The target is a response regulator transcription factor from Chloroflexota, possibly a single domain of it: MRRRRDRDPVDQLSPREVDVLTALARGRANKEIDQDLSIGEETVKTHVSNILSKLHLANRTQAAIYGLQQRLVPLDDALE

The starting binder is a nanobody, numbered straight along its chain: EVQLVESGGGLVQAGGSLRLSCVASGISLRNLILAWYRQPPGNERDWVATIYDKEANYADSVKGRFTVSRDNAKNTLYLQMNSLEPEDTATYYCWDLSNRIWGQGTLVTVSS

Here is the predicted structure of the unmutated complex.
Amino acid sequence: MRRRRDRDPVDQLSPREVDVLTALARGRANKEIDQDLSIGEETVKTHVSNILSKLHLANRTQAAIYGLQQRLVPLDDALE
Amino acid sequence: EVQLVESGGGLVQAGGSLRLSCVASGISLRNLILAWYRQPPGNERDWVATIYDKEANYADSVKGRFTVSRDNAKNTLYLQMNSLEPEDTATYYCWDLSNRIWGQGTLVTVSS
């Protein structure tokens, strides 16, 4: 059936967007995400905006919560 | 076993209202990111609304007419649909984004 993964919003995220989502789950600010990924702060902003649009989330806090819930970062590490 | 069960669908005349419910079992809806989607006959599933805690956002096509809410004590997600139009005809699904679980769907038919 098509429910297993084909229509999940996360399946529509690019690999770079998953990297950014993972950093959001760690509580990183845009500057820190740029430092981690070397993509520029404007590109980080674009990826955050695309993540919110694709997942239909209202703000980056919801994206961070989503990332934690998907276990993109172990909860212990995210709370350091 | 986690299940989401929608109810409240039916036939309604244009301009009418319906309230859909999505009752969860096997999991608490507290702290989940929840959504409503709908699938018009012969079409793909479209996003309707998302809610986390008390913050909600809506597809442009339903803003001002639909309200998503939840009652944690009843472990239930709601969709209040007002000023219904024939274009709102669809099977409505609740979606637990946090755990990636779909409900079974409830059919809403809006007649002109």
């Amino acid at each position: 059936m098509r429910r297993r993964r084909d229509r999940d919003p996360v399946d529509q995220l690019s690999p770079r967007e998953v990297d950014v989502l993972t950093a959001l789950a760690r509580g990183r600010a845009n500057k820190e995400i740029d430092q981690d990924l070397s993509i520029g702060e404007e590109t980080v902003k674009t990826h955050v905006s695309n993540i919110l649009s694709k997942l239909h989330l209202a703000n980056r806090t919801q994206a961070a919560i989503y990332g934690l819930q998907q276990r993109l970062v172990p909860l212990d590490d995210a709370l350091e | 076993e986690v299940q989401l069960v929608e109810s409240g669908g039916g036939l309604v005349q244009a301009g009418g209202s319906l309230r859909l419910s999505c009752v969860a079992s096997g999991i608490s809806l507290r702290n989940l990111i929840l959504a409503w989607y709908r699938q018009p006959p012969g079409n793909e599933r479209d996003w309707v609304a998302t809610i986390y805690d008390k913050e909600a956002n809506y597809a442009d096509s339903v803003k001002g007419r639909f309200t998503v809410s939840r009652d944690n004590a009843k472990n239930t997600l709601y969709l209040q649909m007002n000023s219904l139009e024939p274009e709102d005809t669809a099977t409505y699904y609740c979606w637990d984004l946090s755990n990636r679980i779909w409900g079974q769907g409830t059919l809403v038919t809006v007649s002109s």

Nobody has measured binding here; every structure and effect comes from computational prediction.

Following T50P, how does the binder compare with the starting design, our first parent, in binding the target?

Prediction: It binds far worse. The binder's T50, in CDR2, hydrogen-bonds to the backbone of target H56, and with proline there the complex cannot be placed reliably. Proline has no hydroxyl and constrains the binder's own backbone, and either could be the cause. T50 stays.

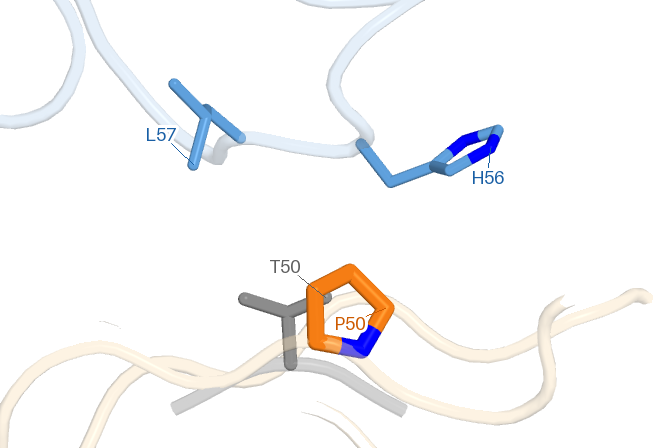
T50P beside target H56 and L57, with the old side chain in gray, the new one in orange and target residues in blue. Throughout, dashed lines are the polar contacts of just the one model drawn; the text goes by what most predictions agree on, which may be fewer bonds.

Does the L97W variant enhance binding to the target?

Prediction: No, it greatly reduces binding. The binder's L97, in CDR3, rests against target Y66, whereas the tryptophan variant finds no convincing binding position. Both side chains are hydrophobic, so the likely trouble is the size of the double ring. The parent stands.

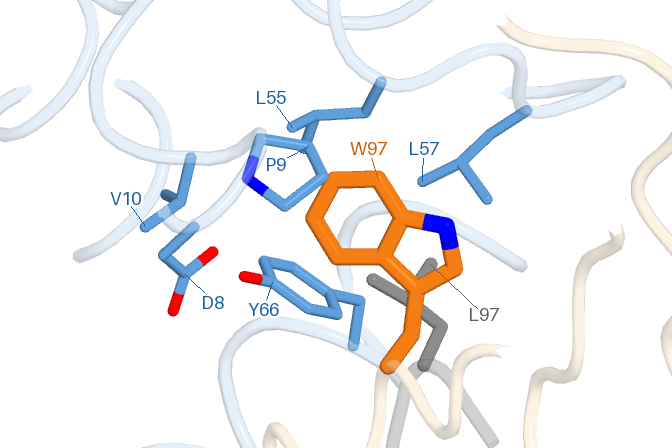
L97W among target D8, P9, V10, L55, L57 and Y66.

Could we check whether S98K gives the target a stronger partner than the parent?

Prediction: No, a roughly equivalent one. The binder's S98, also in CDR3, hydrogen-bonds to target Q69 and, through its backbone, to Q70. Lysine keeps the backbone bond but simply lies against Q69, while binder W102 picks up contact with target P9. The new packing may offset the lost bond. The edit is not kept.

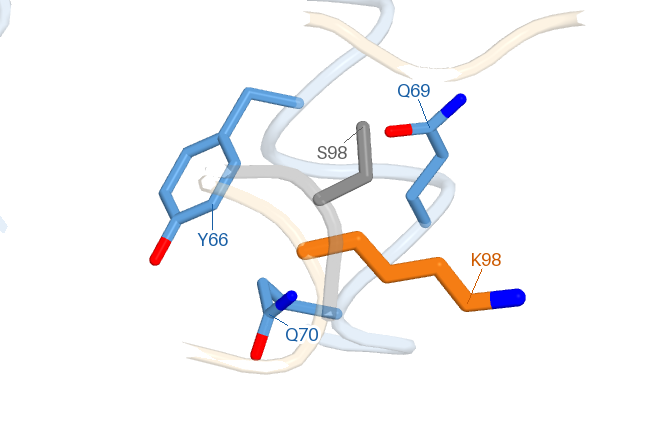
S98K with target Y66, Q69 and Q70.

Would the S98N variant hurt the binder's grip on the target?

Prediction: No, it would improve it. Asparagine makes the same bonds as serine, one to target Q69 and one from the backbone to Q70, so the contacts alone do not explain the gain. An amide can both donate and accept hydrogen bonds, and its extra reach may suit these glutamines. S98N becomes the parent.

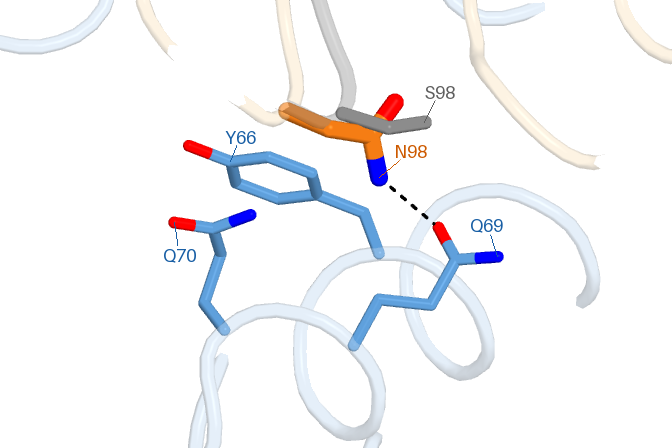
S98N alongside target Y66, Q69 and Q70.

How is binding affected by W95M?

Prediction: Negatively, and by a wide margin. The binder's W95, in CDR3, lies against target D8 and P9, which methionine only grazes. Binder L97, which in this parent also reaches target L55, loses that contact and gains one with P9. A thin, flexible chain is probably a poor substitute for a flat ring against proline. We keep W95.

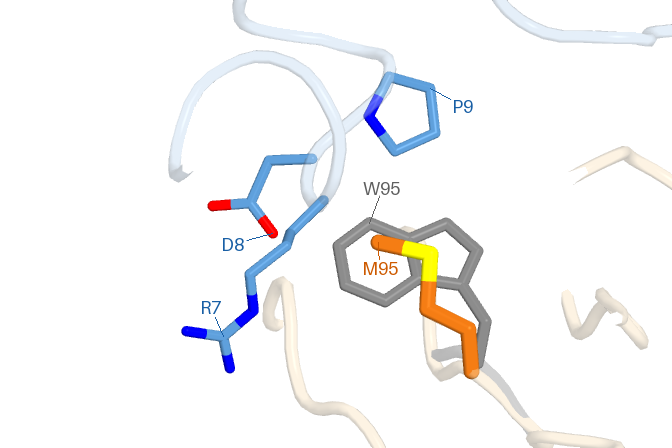
W95M near target R7, D8 and P9.

A basic question: what does T50W do to affinity for the target?

Prediction: It reduces it sharply. Threonine's hydroxyl, which bonds to the backbone of target H56, is gone, and no dependable arrangement of the complex emerges. Proline and tryptophan are very different, yet both fare badly, suggesting that this spot needs a small polar side chain. The parent is unchanged.

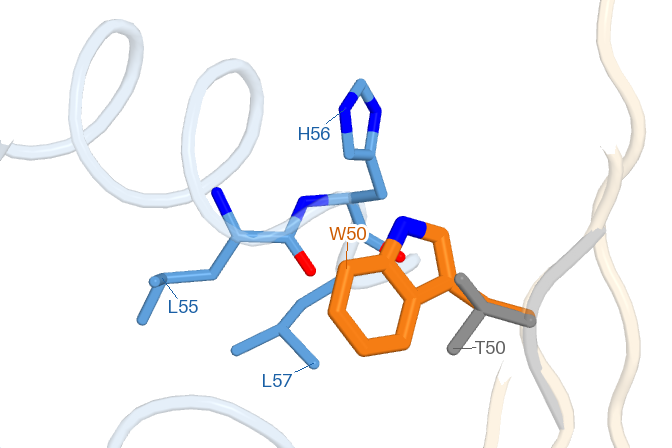
T50W, laid onto the earlier design's pose, with target L55, H56 and L57.

Following L97I, how does the binder compare with the parent?

Prediction: It binds worse. Leucine touches both L55 and Y66 of the target. Isoleucine holds on to Y66 and adds a backbone hydrogen bond to Q70, but no longer meets L55. The two are isomers, so shape is the likely explanation: isoleucine branches closer to the backbone and fills the space differently. Leucine remains.

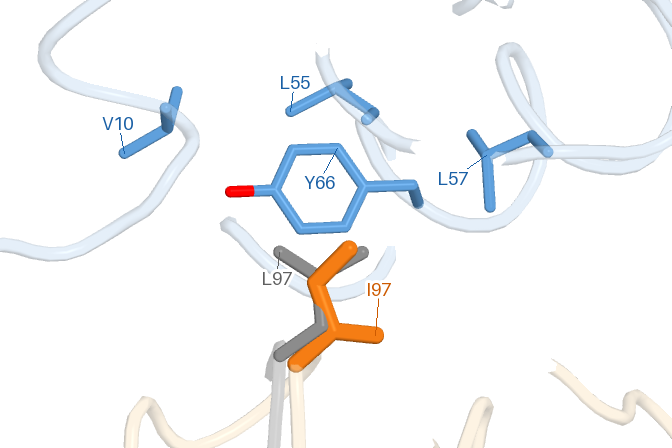
L97I among target V10, L55, L57 and Y66.

Does the N98G variant enhance binding?

Prediction: No, it reduces binding. Glycine preserves the backbone bond to target Q70 but has nothing to offer Q69, and neighboring binder L97 slips away from target L55. Serine, lysine and asparagine all engage Q69 somehow, so that loss may matter, as may a more flexible loop. N98 is retained.

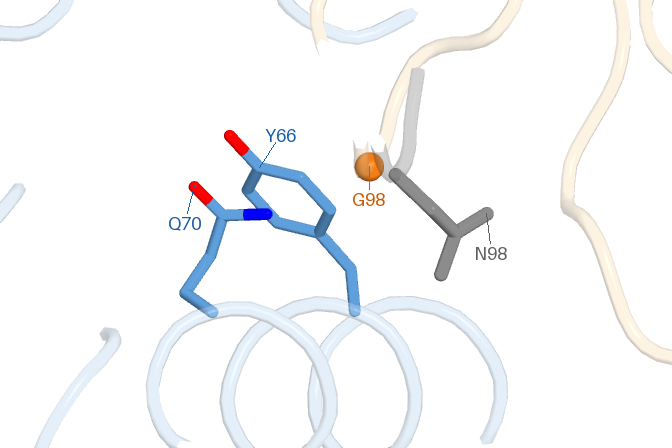
N98G with target Y66 and Q70, the old binder laid onto the new pose.

Would you check whether R100W gives the target a stronger partner?

Prediction: No, a far weaker one. In the parent, R100 of CDR3 forms salt bridges with target D8 and D11 and leans on V10. With tryptophan, the binder's placement becomes uncertain. A neutral ring cannot pair with two carboxylates, so the lost charge is a plausible cause, though bulk may contribute. Arginine stays.

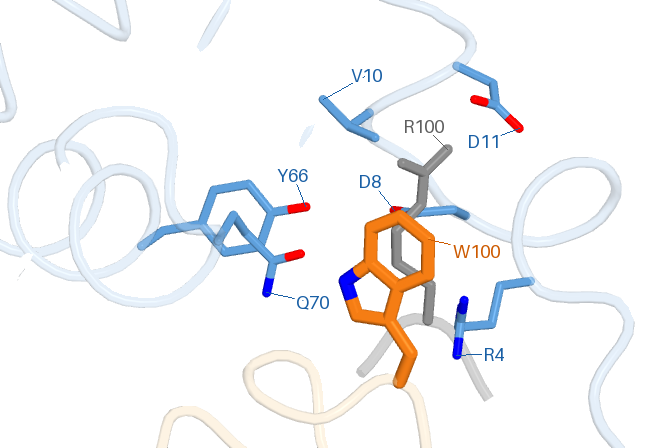
R100W with target R4, D8, V10, D11, Y66 and Q70.

Would the N98W variant hurt the binder's grip?

Prediction: Yes, it would weaken binding severely. Where asparagine bonds to target Q69 and Q70, tryptophan yields no trustworthy model of the complex. Lysine was tolerated here, so length alone is unlikely to be the problem; a broad, rigid ring may be harder to fit beside the target's helix. We continue with N98.

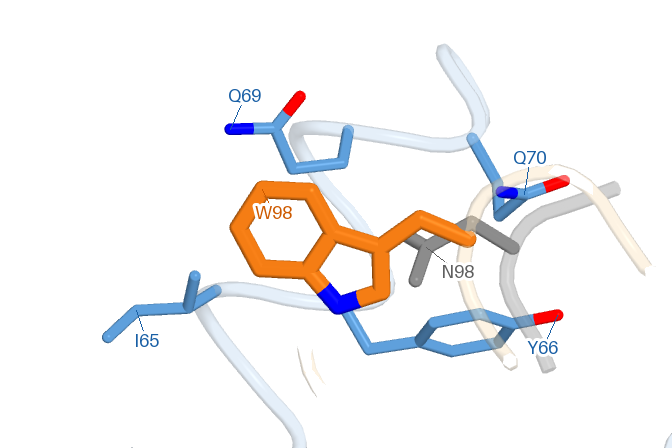
N98W next to target I65, Y66, Q69 and Q70.

How is binding affected by L97P?

Prediction: Very negatively. Proline still touches target Y66 and gains a backbone bond to Q70, but gives up L55. The changes spread: binder N98 loses its bonds to Q69 and Q70, and binder R100 leaves V10. Binder I33 gains contact with target Q62 and I65 and a backbone bond to Q69, apparently without making up the loss. Proline probably reshapes CDR3, and the edit is dropped.

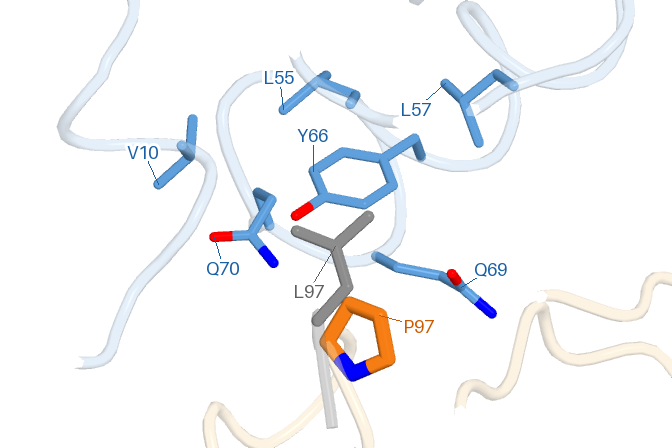
L97P among target V10, L55, L57, Y66, Q69 and Q70.

Another simple one: what does L97A do to affinity?

Prediction: It lowers it a great deal. Alanine keeps contact with target Y66 and makes the backbone bond to Q70, and binder N98 now packs against Q69, but target L55 is out of reach. Isoleucine, proline and alanine all trade L55 for that backbone bond and all fall behind, which suggests that filling the hydrophobic space matters more. L97 stays.

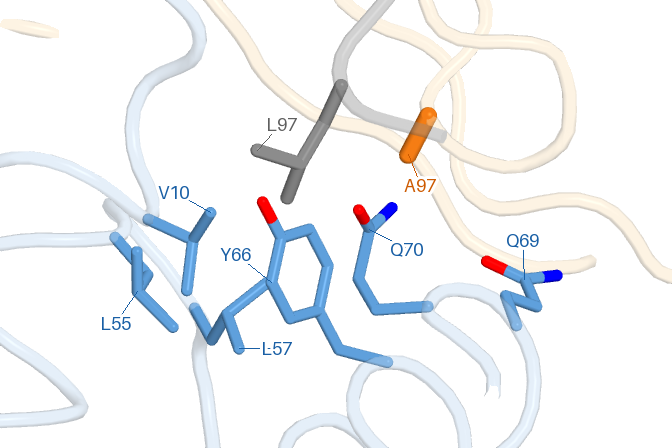
L97A with target V10, L55, L57, Y66, Q69 and Q70.

Following W95F, how does the binder compare with the parent?

Prediction: It binds better. Phenylalanine covers target D8 and P9 as tryptophan did, and binder W102, in the framework just past CDR3, gains contact with D8. Set beside the methionine result, this suggests that an aromatic face is what counts, and that the smaller ring may let its neighbor settle closer. The parent is now S98N/W95F.

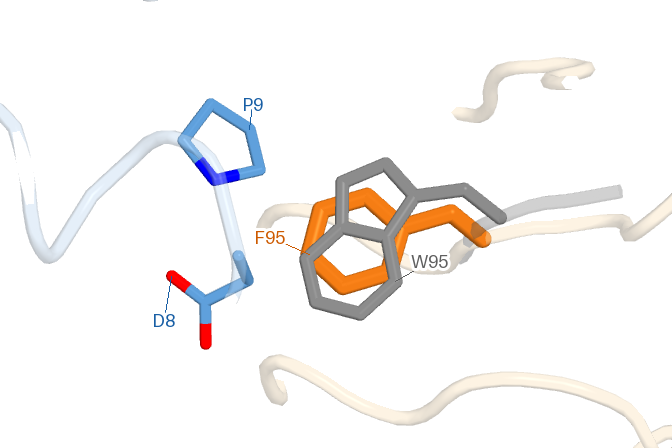
W95F against target D8 and P9.

Does the E55D variant enhance binding?

Prediction: No, binding is essentially unaltered. The binder's E55, in CDR2, hydrogen-bonds to target N59 and Q62. Aspartate, one carbon shorter, loses both bonds and only brushes Q62. They evidently contribute little, perhaps because water can satisfy these polar groups about as well. The parent keeps E55.

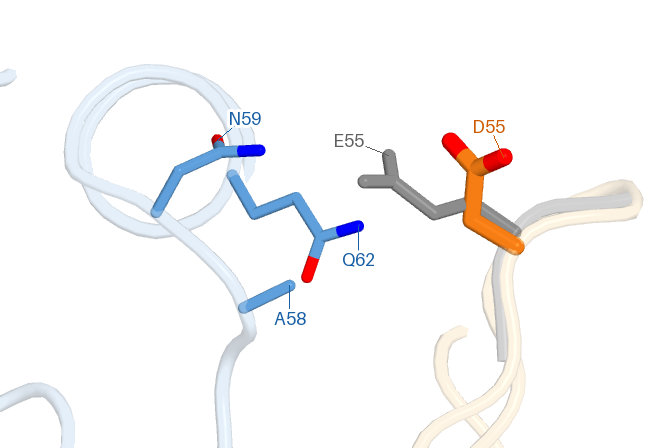
E55D near target A58, N59 and Q62.

Can we check whether Y52M gives the target a stronger partner?

Prediction: Yes, a stronger one. Position 52, in the binder's CDR2, packs against target Q62 and I65 with either side chain, and binder E55 loses its bond to target N59. Nothing in those contacts accounts for the improvement, though flexible, nonpolar methionine may mold to the helix better than a rigid ring. The parent becomes S98N/W95F/Y52M.

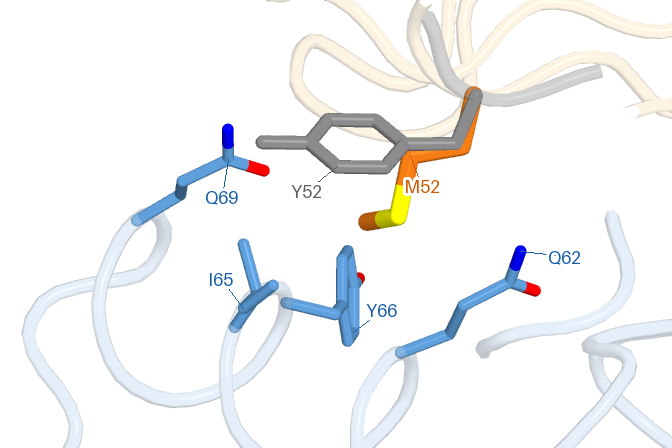
Y52M with target Q62, I65, Y66 and Q69.

Would the I33F variant hurt the binder's grip?

Prediction: Yes, it would weaken binding. The binder's I33, in CDR1, sits against target L57 and Y66. Phenylalanine keeps both and spreads to Q62, I65 and Q69, but binder M52 loses its hold on Q62 and I65. Binder E55 swaps its side-chain bond to Q62 for a backbone one and regains target N59. The ring seems to displace a useful neighbor, so touching more residues need not help. I33 stays.

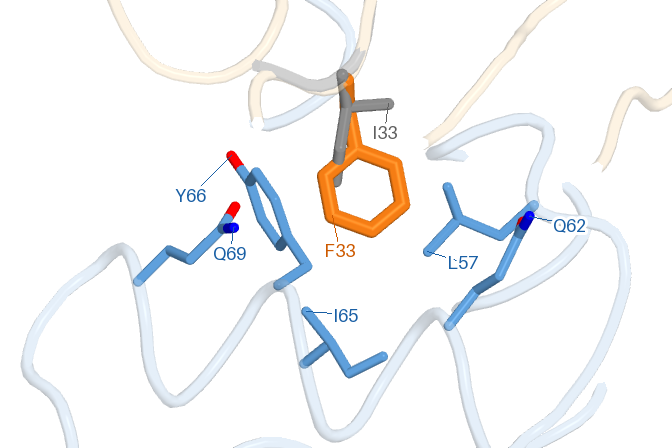
I33F among target L57, Q62, I65, Y66 and Q69.

How is binding affected by M52N?

Prediction: Negatively, and strongly so. Asparagine touches target Q62 and hydrogen-bonds to it, and binder L97 gains a backbone bond to target Y66, but the contact with I65 disappears. Tyrosine and methionine both cover I65, so nonpolar packing there is probably worth more than the new bonds. Methionine is kept.

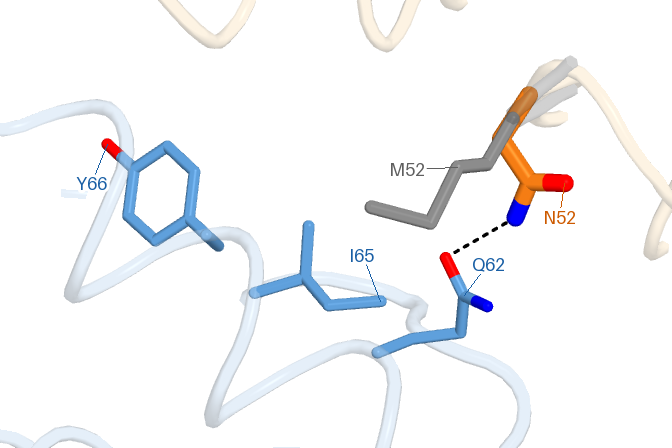
M52N beside target Q62, I65 and Y66.

Forgive a plain question, but what does L97F do to affinity?

Prediction: It reduces it drastically. Leucine spans target L55 and Y66, while phenylalanine, like tryptophan before it, leaves the binder without a credible docking position. Aromatic rings appear too large for this space, just as alanine appears too small. The parent holds.

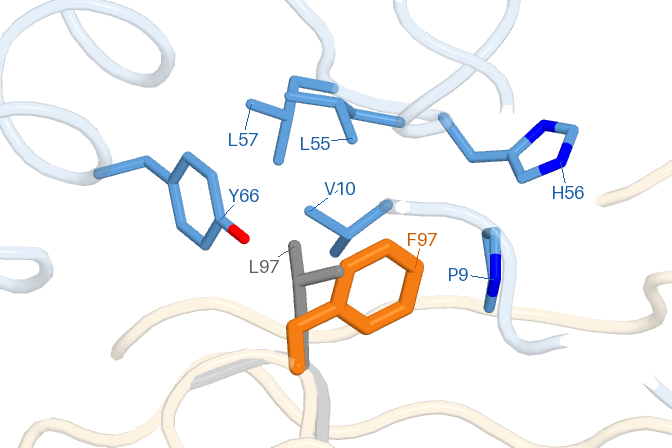
L97F among target P9, V10, L55, H56, L57 and Y66.

The best design overall is S98N/W95F/Y52M, predicted to bind far better than the start and with a confidently modelled interface: EVQLVESGGGLVQAGGSLRLSCVASGISLRNLILAWYRQPPGNERDWVATIMDKEANYADSVKGRFTVSRDNAKNTLYLQMNSLEPEDTATYYCFDLNNRIWGQGTLVTVSS

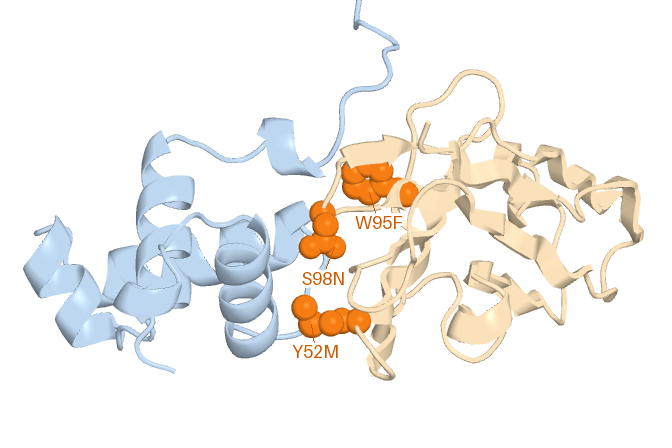
The whole final complex, with the target in pale blue, the binder in pale orange and the side chains that differ from the start as orange spheres.

So what does this target want from a binder? Around its L55, L57, I65 and Y66, the predictions favor nonpolar side chains of well-matched size: leucine at binder position 97, isoleucine at 33 and methionine at 52. Against target D8 and P9 they favor an aromatic ring at binder position 95, with phenylalanine ahead of tryptophan.

The favored polar contacts are arginine at binder position 100, pairing with target D8 and D11; asparagine at 98, bonding to target Q69 and Q70; and threonine at 50, bonding to the backbone of target H56. Binder position 55 takes either acidic residue about equally well.

Other binder residues support the modelled interface, although no round tests them. N31 bonds through its backbone to target Q69, and W47 and N57 meet target H56. In the framework, Y37 rests on target P9, R45 forms a salt bridge with target D6, and W102 lies along the target's D6 to P9 stretch.

The predictions argue against tryptophan at binder positions 50, 97, 98 and 100, phenylalanine at 33 and 97, and proline at 50 and 97. They also disfavor stripping back the side chain at 97 or 98, giving up the ring at 95, and trading nonpolar packing at 52 or 97 for an extra hydrogen bond.